The target was acyl-CoA binding protein 3, isoform A, from Cyclorrhapha.

Target sequence: MVSFEEATELANKFTKKPTDAEFLEFYGLFKQATVGDVNIEKPGALALKDKAKYEAWSSNKGLSKEAAKEAYVKVYEKYAPKYA

Starting minibinder sequence: SMSLKQLLRIFFRVLNKLEKLISPKLHDAIADAYFWIMMNGIGKKGGEEESKRKLRKLIKFLEKLLKEKQQ

The predicted pose of the binder on its target:
Amino acid sequence: MVSFEEATELANKFTKKPTDAEFLEFYGLFKQATVGDVNIEKPGALALKDKAKYEAWSSNKGLSKEAAKEAYVKVYEKYAPKYA
Amino acid sequence: SMSLKQLLRIFFRVLNKLEKLISPKLHDAIADAYFWIMMNGIGKKGGEEESKRKLRKLIKFLEKLLKEKQQ
Repeated sequence: MVSFEEATELANKFTKKPTDAEFLEFYGLFKQATVGDVNIEKPGALALKDKAKYEAWSSNKGLSKEAAKEAYVKVYEKYAPKYA
Repeated sequence: SMSLKQLLRIFFRVLNKLEKLISPKLHDAIADAYFWIMMNGIGKKGGEEESKRKLRKLIKFLEKLLKEKQQ
């Protein structure tokens, strides 16, 4: 079984860039797994990139760090066939 | 030279030690920096080596910060 830390390494070795939406799936779970619940103020409406990152992170609010790590590994496994 | 796997193990070890020693805002920024270092190398010629180089720099910063917080 791939660990959370191993999944972050293996994603670096993907042969093609995932789409922005796919990156945000990884990002949101990564932040929940490392930091925990969202702890920043919601960005202003015109800061579109920051808003997308915030929403990806905040959508995972309530997951424990361990649950978020498991979910991150599942996202890695979901995309590994396409990009590994 | 160190592998990416070795570097990331050091990174997470140091980050975990820092978690209770630094502000949540700084901890958040460090986690973001790691994520983008790892992801920005994807699909690029030499991208893994670029990620390793940047990760080494981040680790050096964190080790200095940890040393300062333990004094």

The structures and binding effects described here, however plausible, were predicted rather than measured.

The first variant changed His27 to Trp and Met39 to Val in the binder's second helix, where His27 had rested against the target's Val35 and Met39 against its Phe23 and Phe26. The pair was computed to be unfavorable relative to the start and was dropped. Trp27 added a hydrogen bond to the backbone of target Thr34, but Val39 no longer reached Phe26. Poorer coverage of that aromatic surface may have been the cost, though the swaps were not separated.

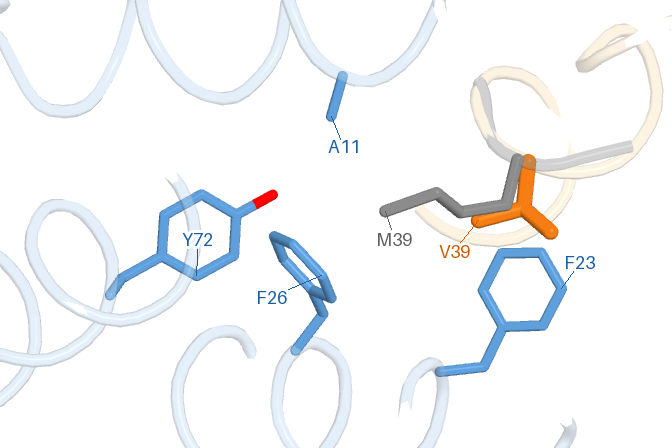
Met39 to Val, with the old side chain in gray, the new one in orange, and target residues Ala11, Phe23, Phe26 and Tyr72 in blue. Only one of the repeated predictions is pictured each time, with dashes for its possible hydrogen bonds; the description keeps to bonds found in a majority of the models.

Next came Ile42 to Leu, in a binder loop where isoleucine nestled among the target's Ala11, Asn12, Phe14, Lys17, Pro18 and Phe23. This swap was computed to be neutral, so Ile42 stayed. Leucine gave up Ala11 and Lys17 but held the rest, suggesting that a similarly sized hydrophobic side chain could serve.

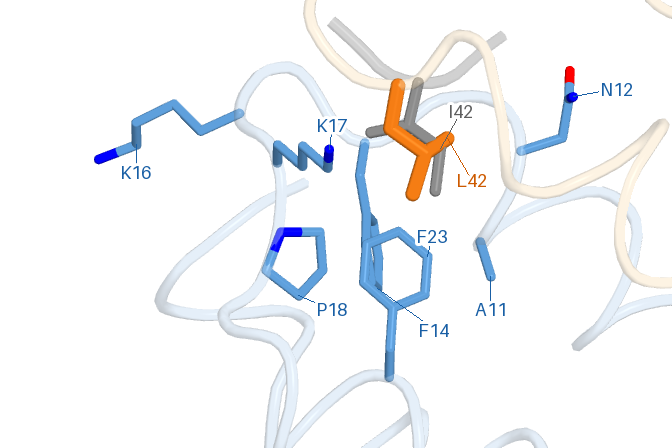
Ile42 to Leu among target residues including Asn12, Phe14, Pro18 and Phe23.

Another variant paired Ile42 to Lys, in that same niche, with Lys5 to Met, where the binder's first helix met target Glu9. The computed effect was strongly unfavorable, and the starting design stood. Met5 touched the target's Glu6 and Glu9, whereas Lys42 merely grazed its Asn12. A charged side chain probably suited the largely nonpolar niche poorly, although Met5 may have contributed.

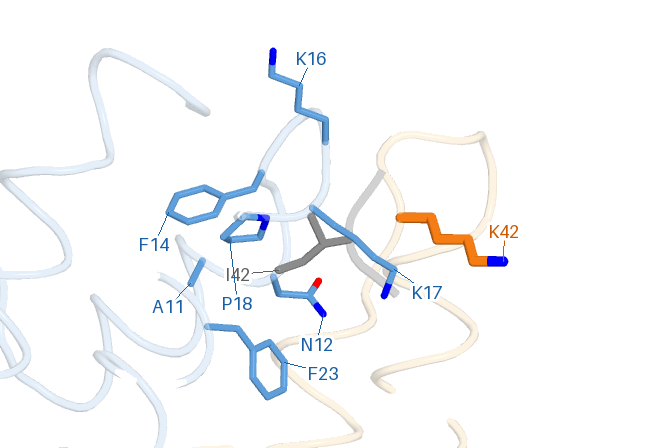
Ile42 to Lys, shown with target Asn12, Phe14, Lys17, Pro18 and Phe23.

His27 to Arg was then combined with Ser51 to Glu. His27 had touched target Val35, and Ser51, in the binder's third helix, had hydrogen-bonded to target Asn12. Together they were computed to be unfavorable, and neither was kept. Glu51 preserved the hydrogen bond, but Arg27 lost Val35 and sat near the target's Lys65, while binder Leu4 lost its contacts. Repulsion between the positive charges was one plausible cause.

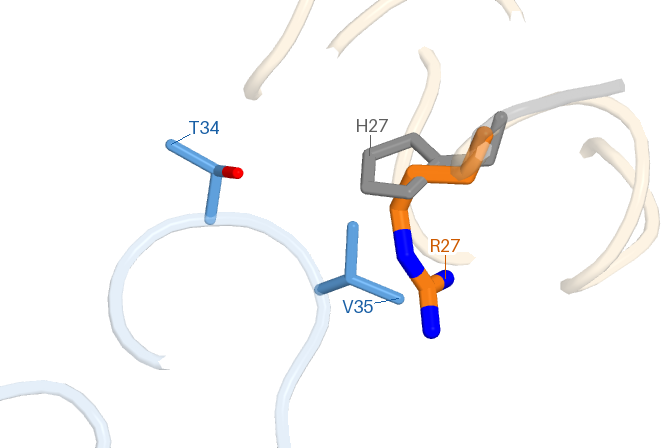
His27 to Arg beside target Thr34 and Val35.

Trp36 to Met replaced a second-helix residue that leaned on target Lys53. The swap was computed to be favorable, and this became the best design so far. Met36 lay against target Phe23 instead, although binder Lys5 lost Glu9 and binder Met39 lost Phe26. A flexible nonpolar chain may have fitted the target's aromatic surface more easily than a bulky indole.

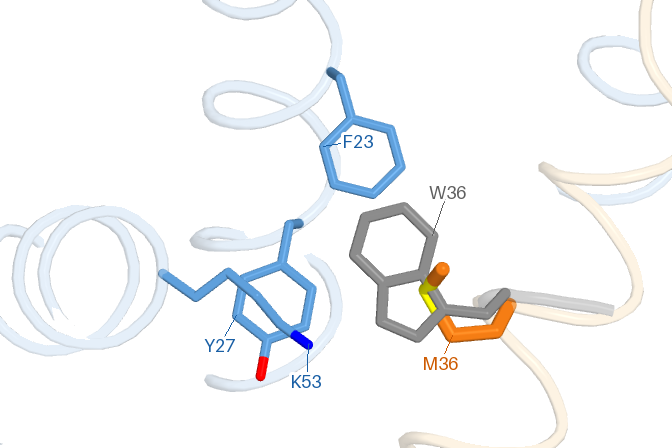
Trp36 to Met with the target's Phe23, Tyr27 and Lys53.

On that design, Gly41 to Leu altered the end of the second helix, where glycine only brushed target Asn12. Computed to be favorable, it joined Met36 in the best design so far. Leu41 made no lasting contact with the target, but binder Met36 now reached target Tyr27, and binder Met39 regained target Phe26. Leucine favors helices far more than glycine does, so it may have steadied the segment carrying those methionines.

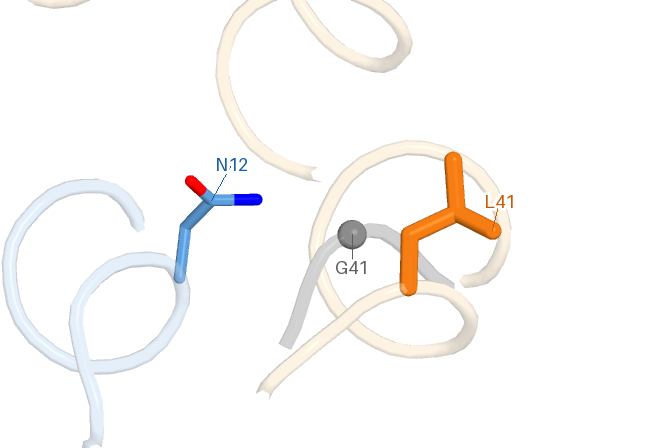
Gly41 to Leu, shown with target Asn12.

Phe35 to Lys and Ile37 to Tyr were tried together in the second helix. Phe35 had sat among the target's Phe23, Phe26, Tyr27 and Phe30, while Ile37 hardly reached its Asn12. The variant was computed to be highly unfavorable and was discarded. No reliable bound arrangement emerged, so its contacts could not be read. Placing a charge in an aromatic cluster was the likelier problem, but Tyr37 could not be excluded.

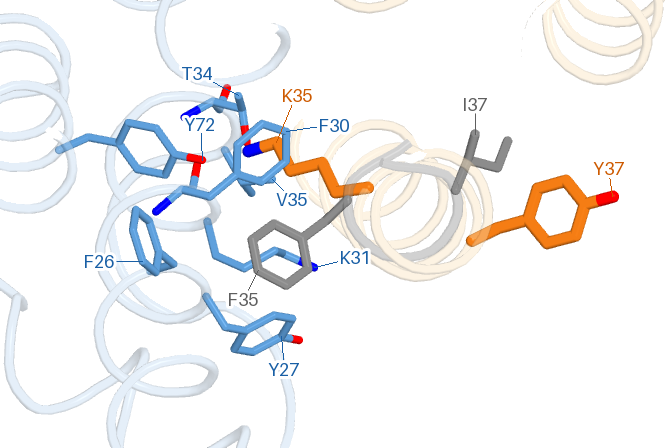
Phe35 to Lys and Ile37 to Tyr, laid onto the earlier design's pose, with target residues including Phe26, Tyr27 and Phe30.

The following variant carried Lys5 to Arg and Tyr34 to Met. In the best design so far, Lys5 formed a salt bridge with target Glu6, and Tyr34, on the second helix, hydrogen-bonded to target Thr8 and touched Phe30. The computed result was essentially unchanged, and both swaps were left behind. Arg5 bridged to the target's Glu6 and Glu9, while Met34 kept Phe30 but lost Thr8. The effects may have cancelled, or each may have been small.

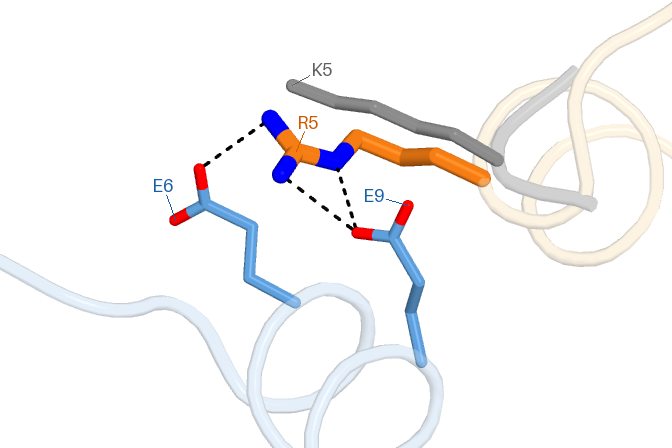
Lys5 to Arg near the target's Glu6 and Glu9.

His27 to Tyr revisited the binder position beside target Val35. It was computed to make no real difference and was not adopted. Tyrosine retained Val35 and hydrogen-bonded to the backbone of target Thr34, as tryptophan had. Such a bond may gain little when it simply replaces one to water.

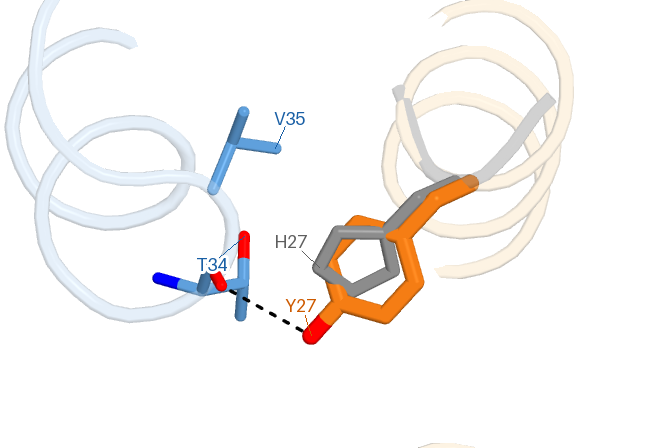
His27 to Tyr with target Thr34 and Val35.

Tyr34 to Met was then made alone, removing the ring that met the target's Thr8 and Phe30. The swap was computed to be neutral, and tyrosine remained. Met34 held only Phe30, but binder Leu8 picked up target Thr8, and binder Phe12 reached target Phe30 and Thr34. Neighboring side chains apparently could make up for the lost hydrogen bond.

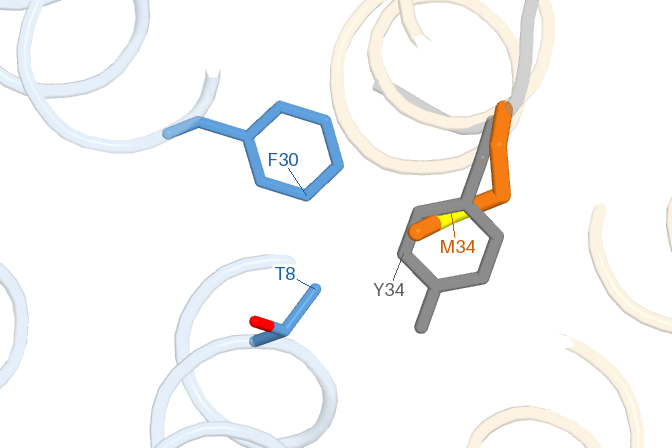
Tyr34 to Met beside target Thr8 and Phe30.

Ala31 to Leu enlarged a second-helix residue that lightly touched the target's Phe30, Thr34 and Val35. This was computed to be unfavorable, so alanine was retained. Leucine pressed against Phe30 and Thr34, yet the salt bridge from binder Glu19 to target Lys65 disappeared, as did the packing of binder Phe12 and Met38 against target Phe4 and Asn12, respectively. Extra bulk in a tight space probably nudged the binder out of position.

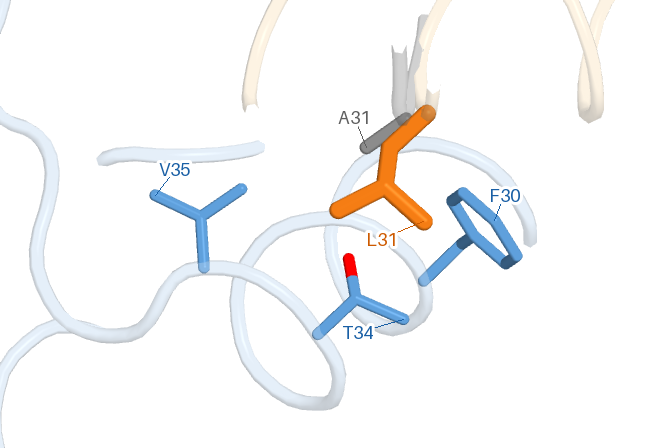
Ala31 to Leu facing target Phe30, Thr34 and Val35.

Asp28 to Leu came with Phe35 to Tyr, at the target's aromatic cluster. Asp28, also on the second helix, had made a salt bridge and a backbone hydrogen bond with target Lys31 and touched target Trp57. The combination was computed to be strongly unfavorable and was set aside. Leu28 kept only Trp57, while Tyr35 met the same rings as phenylalanine had. Losing the polar link to Lys31, burying a hydroxyl, or both could have been responsible.

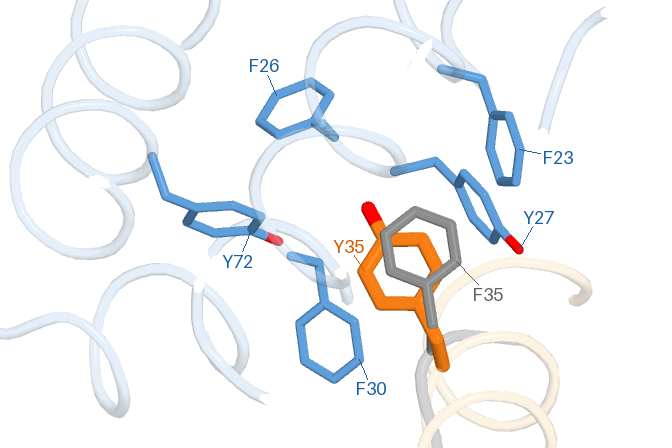
Phe35 to Tyr among the target's Phe23, Phe26, Tyr27, Phe30 and Tyr72.

Leu8 to Val and Asp28 to Asn were tested next. Leu8, on the first helix, lay against target Glu5 and Glu9, and Asp28 engaged target Lys31 and Trp57. The pair was computed to be favorable, and both entered the best design so far. Val8 kept the same partners. Asn28 traded the salt bridge for hydrogen bonds to the target's Lys31 and Asn39, preserving the backbone bond and the Trp57 contact. An amide can both donate and accept hydrogen bonds, which may have suited this site, but neither swap could be credited alone.

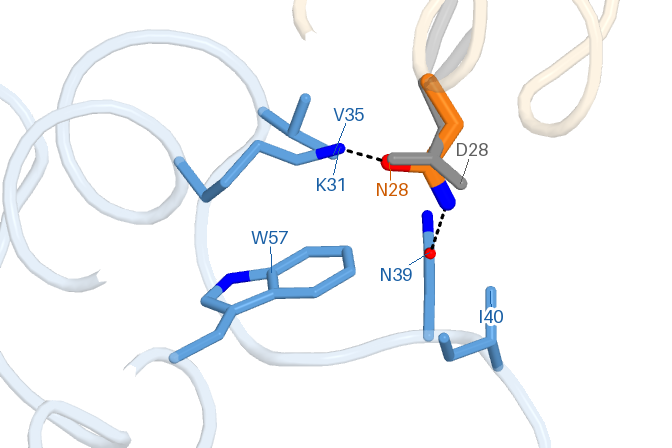
Asp28 to Asn with target residues including Lys31, Asn39 and Trp57.

Glu48 to Leu replaced a third-helix residue that formed a salt bridge with target Lys13. Its computed effect was negligible, and Glu48 stayed. Leucine lost Lys13 and only skimmed target Asn12, suggesting that the bridge was worth little, as is common for charge pairs exposed to water.

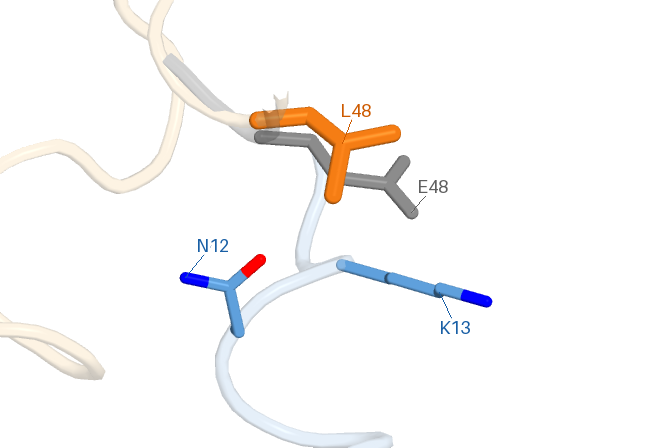
Glu48 to Leu near target Asn12 and Lys13.

His27 to Phe put a nonpolar ring where histidine touched target Val35. The variant was computed to be on a par with the best design so far and was not kept. Phe27 held Val35, while binder Asn28 gained that contact but lost a hydrogen bond to target Lys31 and its packing against Trp57. As with tyrosine, a different ring seemed tolerated without benefit.

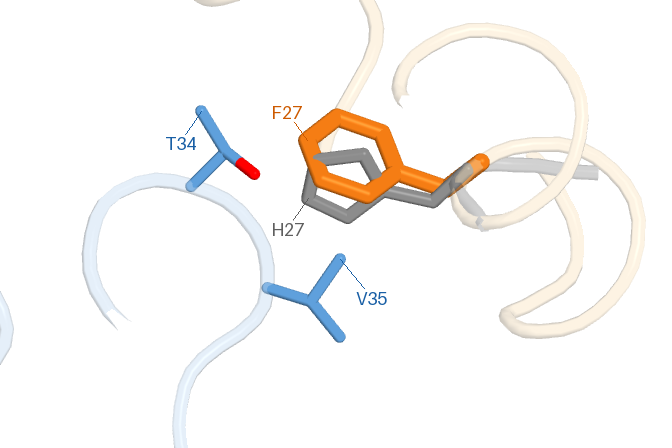
His27 to Phe next to the target's Thr34 and Val35.

Lys5 to Arg returned alongside Glu50 to Ile. Lys5 now rested on target Glu9, and Glu50, in the third helix, had no consistent target partner. This pairing was computed to be neutral and went no further. Arg5 again formed salt bridges with target Glu6 and Glu9, and Ile50 stayed off the interface. Extra charge pairing here appeared to add little in either variant that carried it.

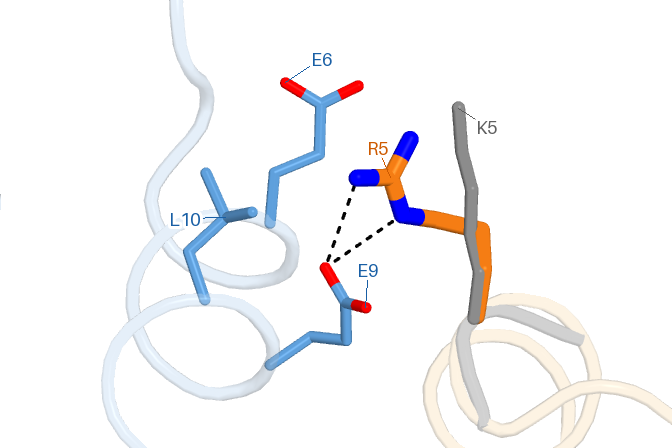
Lys5 to Arg with target Glu6, Glu9 and Leu10.

Gly43 to Thr added a side chain in the binder loop, where glycine made faint contact with the target's Phe14, Thr15 and Lys16. It was computed to be unfavorable and was rejected. Thr43 settled against Thr15 and binder Leu41 reached target Asn12, but the binder's Lys5, Met36 and Ile42 lost the target's Glu9, Tyr27 and Asn12, respectively. The loop may have needed a backbone shape that glycine adopts more readily than branched threonine.

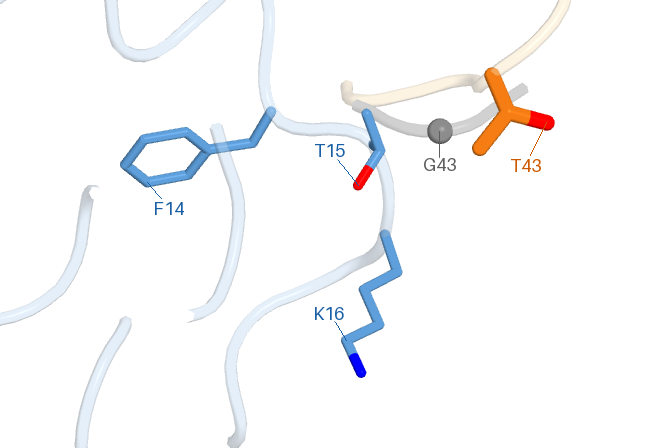
Gly43 to Thr beside target Phe14, Thr15 and Lys16.

The best design overall carried Leu8 to Val, Asp28 to Asn, Trp36 to Met and Gly41 to Leu, and was computed to be far more favorable than the start.

Final sequence: SMSLKQLVRIFFRVLNKLEKLISPKLHNAIADAYFMIMMNLIGKKGGEEESKRKLRKLIKFLEKLLKEKQQ

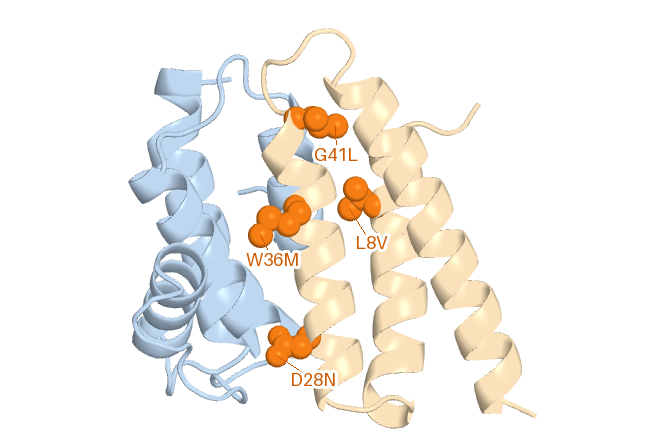
The whole final complex, with the target in pale blue, the binder in pale orange and the side chains that differ from the start as orange spheres.

Overall, the predictions favored a binder that covered the target's Phe23, Phe26, Tyr27 and Phe30 with nonpolar side chains: phenylalanine at binder position 35 and flexible methionines at 36 and 39. They also favored isoleucine or leucine at 42, against target Phe14 and Pro18, and a polar residue at 28 to engage target Lys31, with asparagine doing best when accompanied by Val8. Around these contacts, the preferred binder had a small residue at 31, helix-forming leucine at 41 and glycine at 43.

Binder positions 5, 34 and 48 were more forgiving, as was 27 with histidine, tyrosine or phenylalanine, and added hydrogen bonds or salt bridges at 27 and 5 brought no predicted gain in binding. The predictions argued against extra bulk at 31 or 43. Less certainly, because these swaps came in pairs, they also disfavored lysine at 35 or 42, tyrosine at 35, leucine at 28, a shorter side chain at 39, and a positive charge at 27 near the target's Lys65.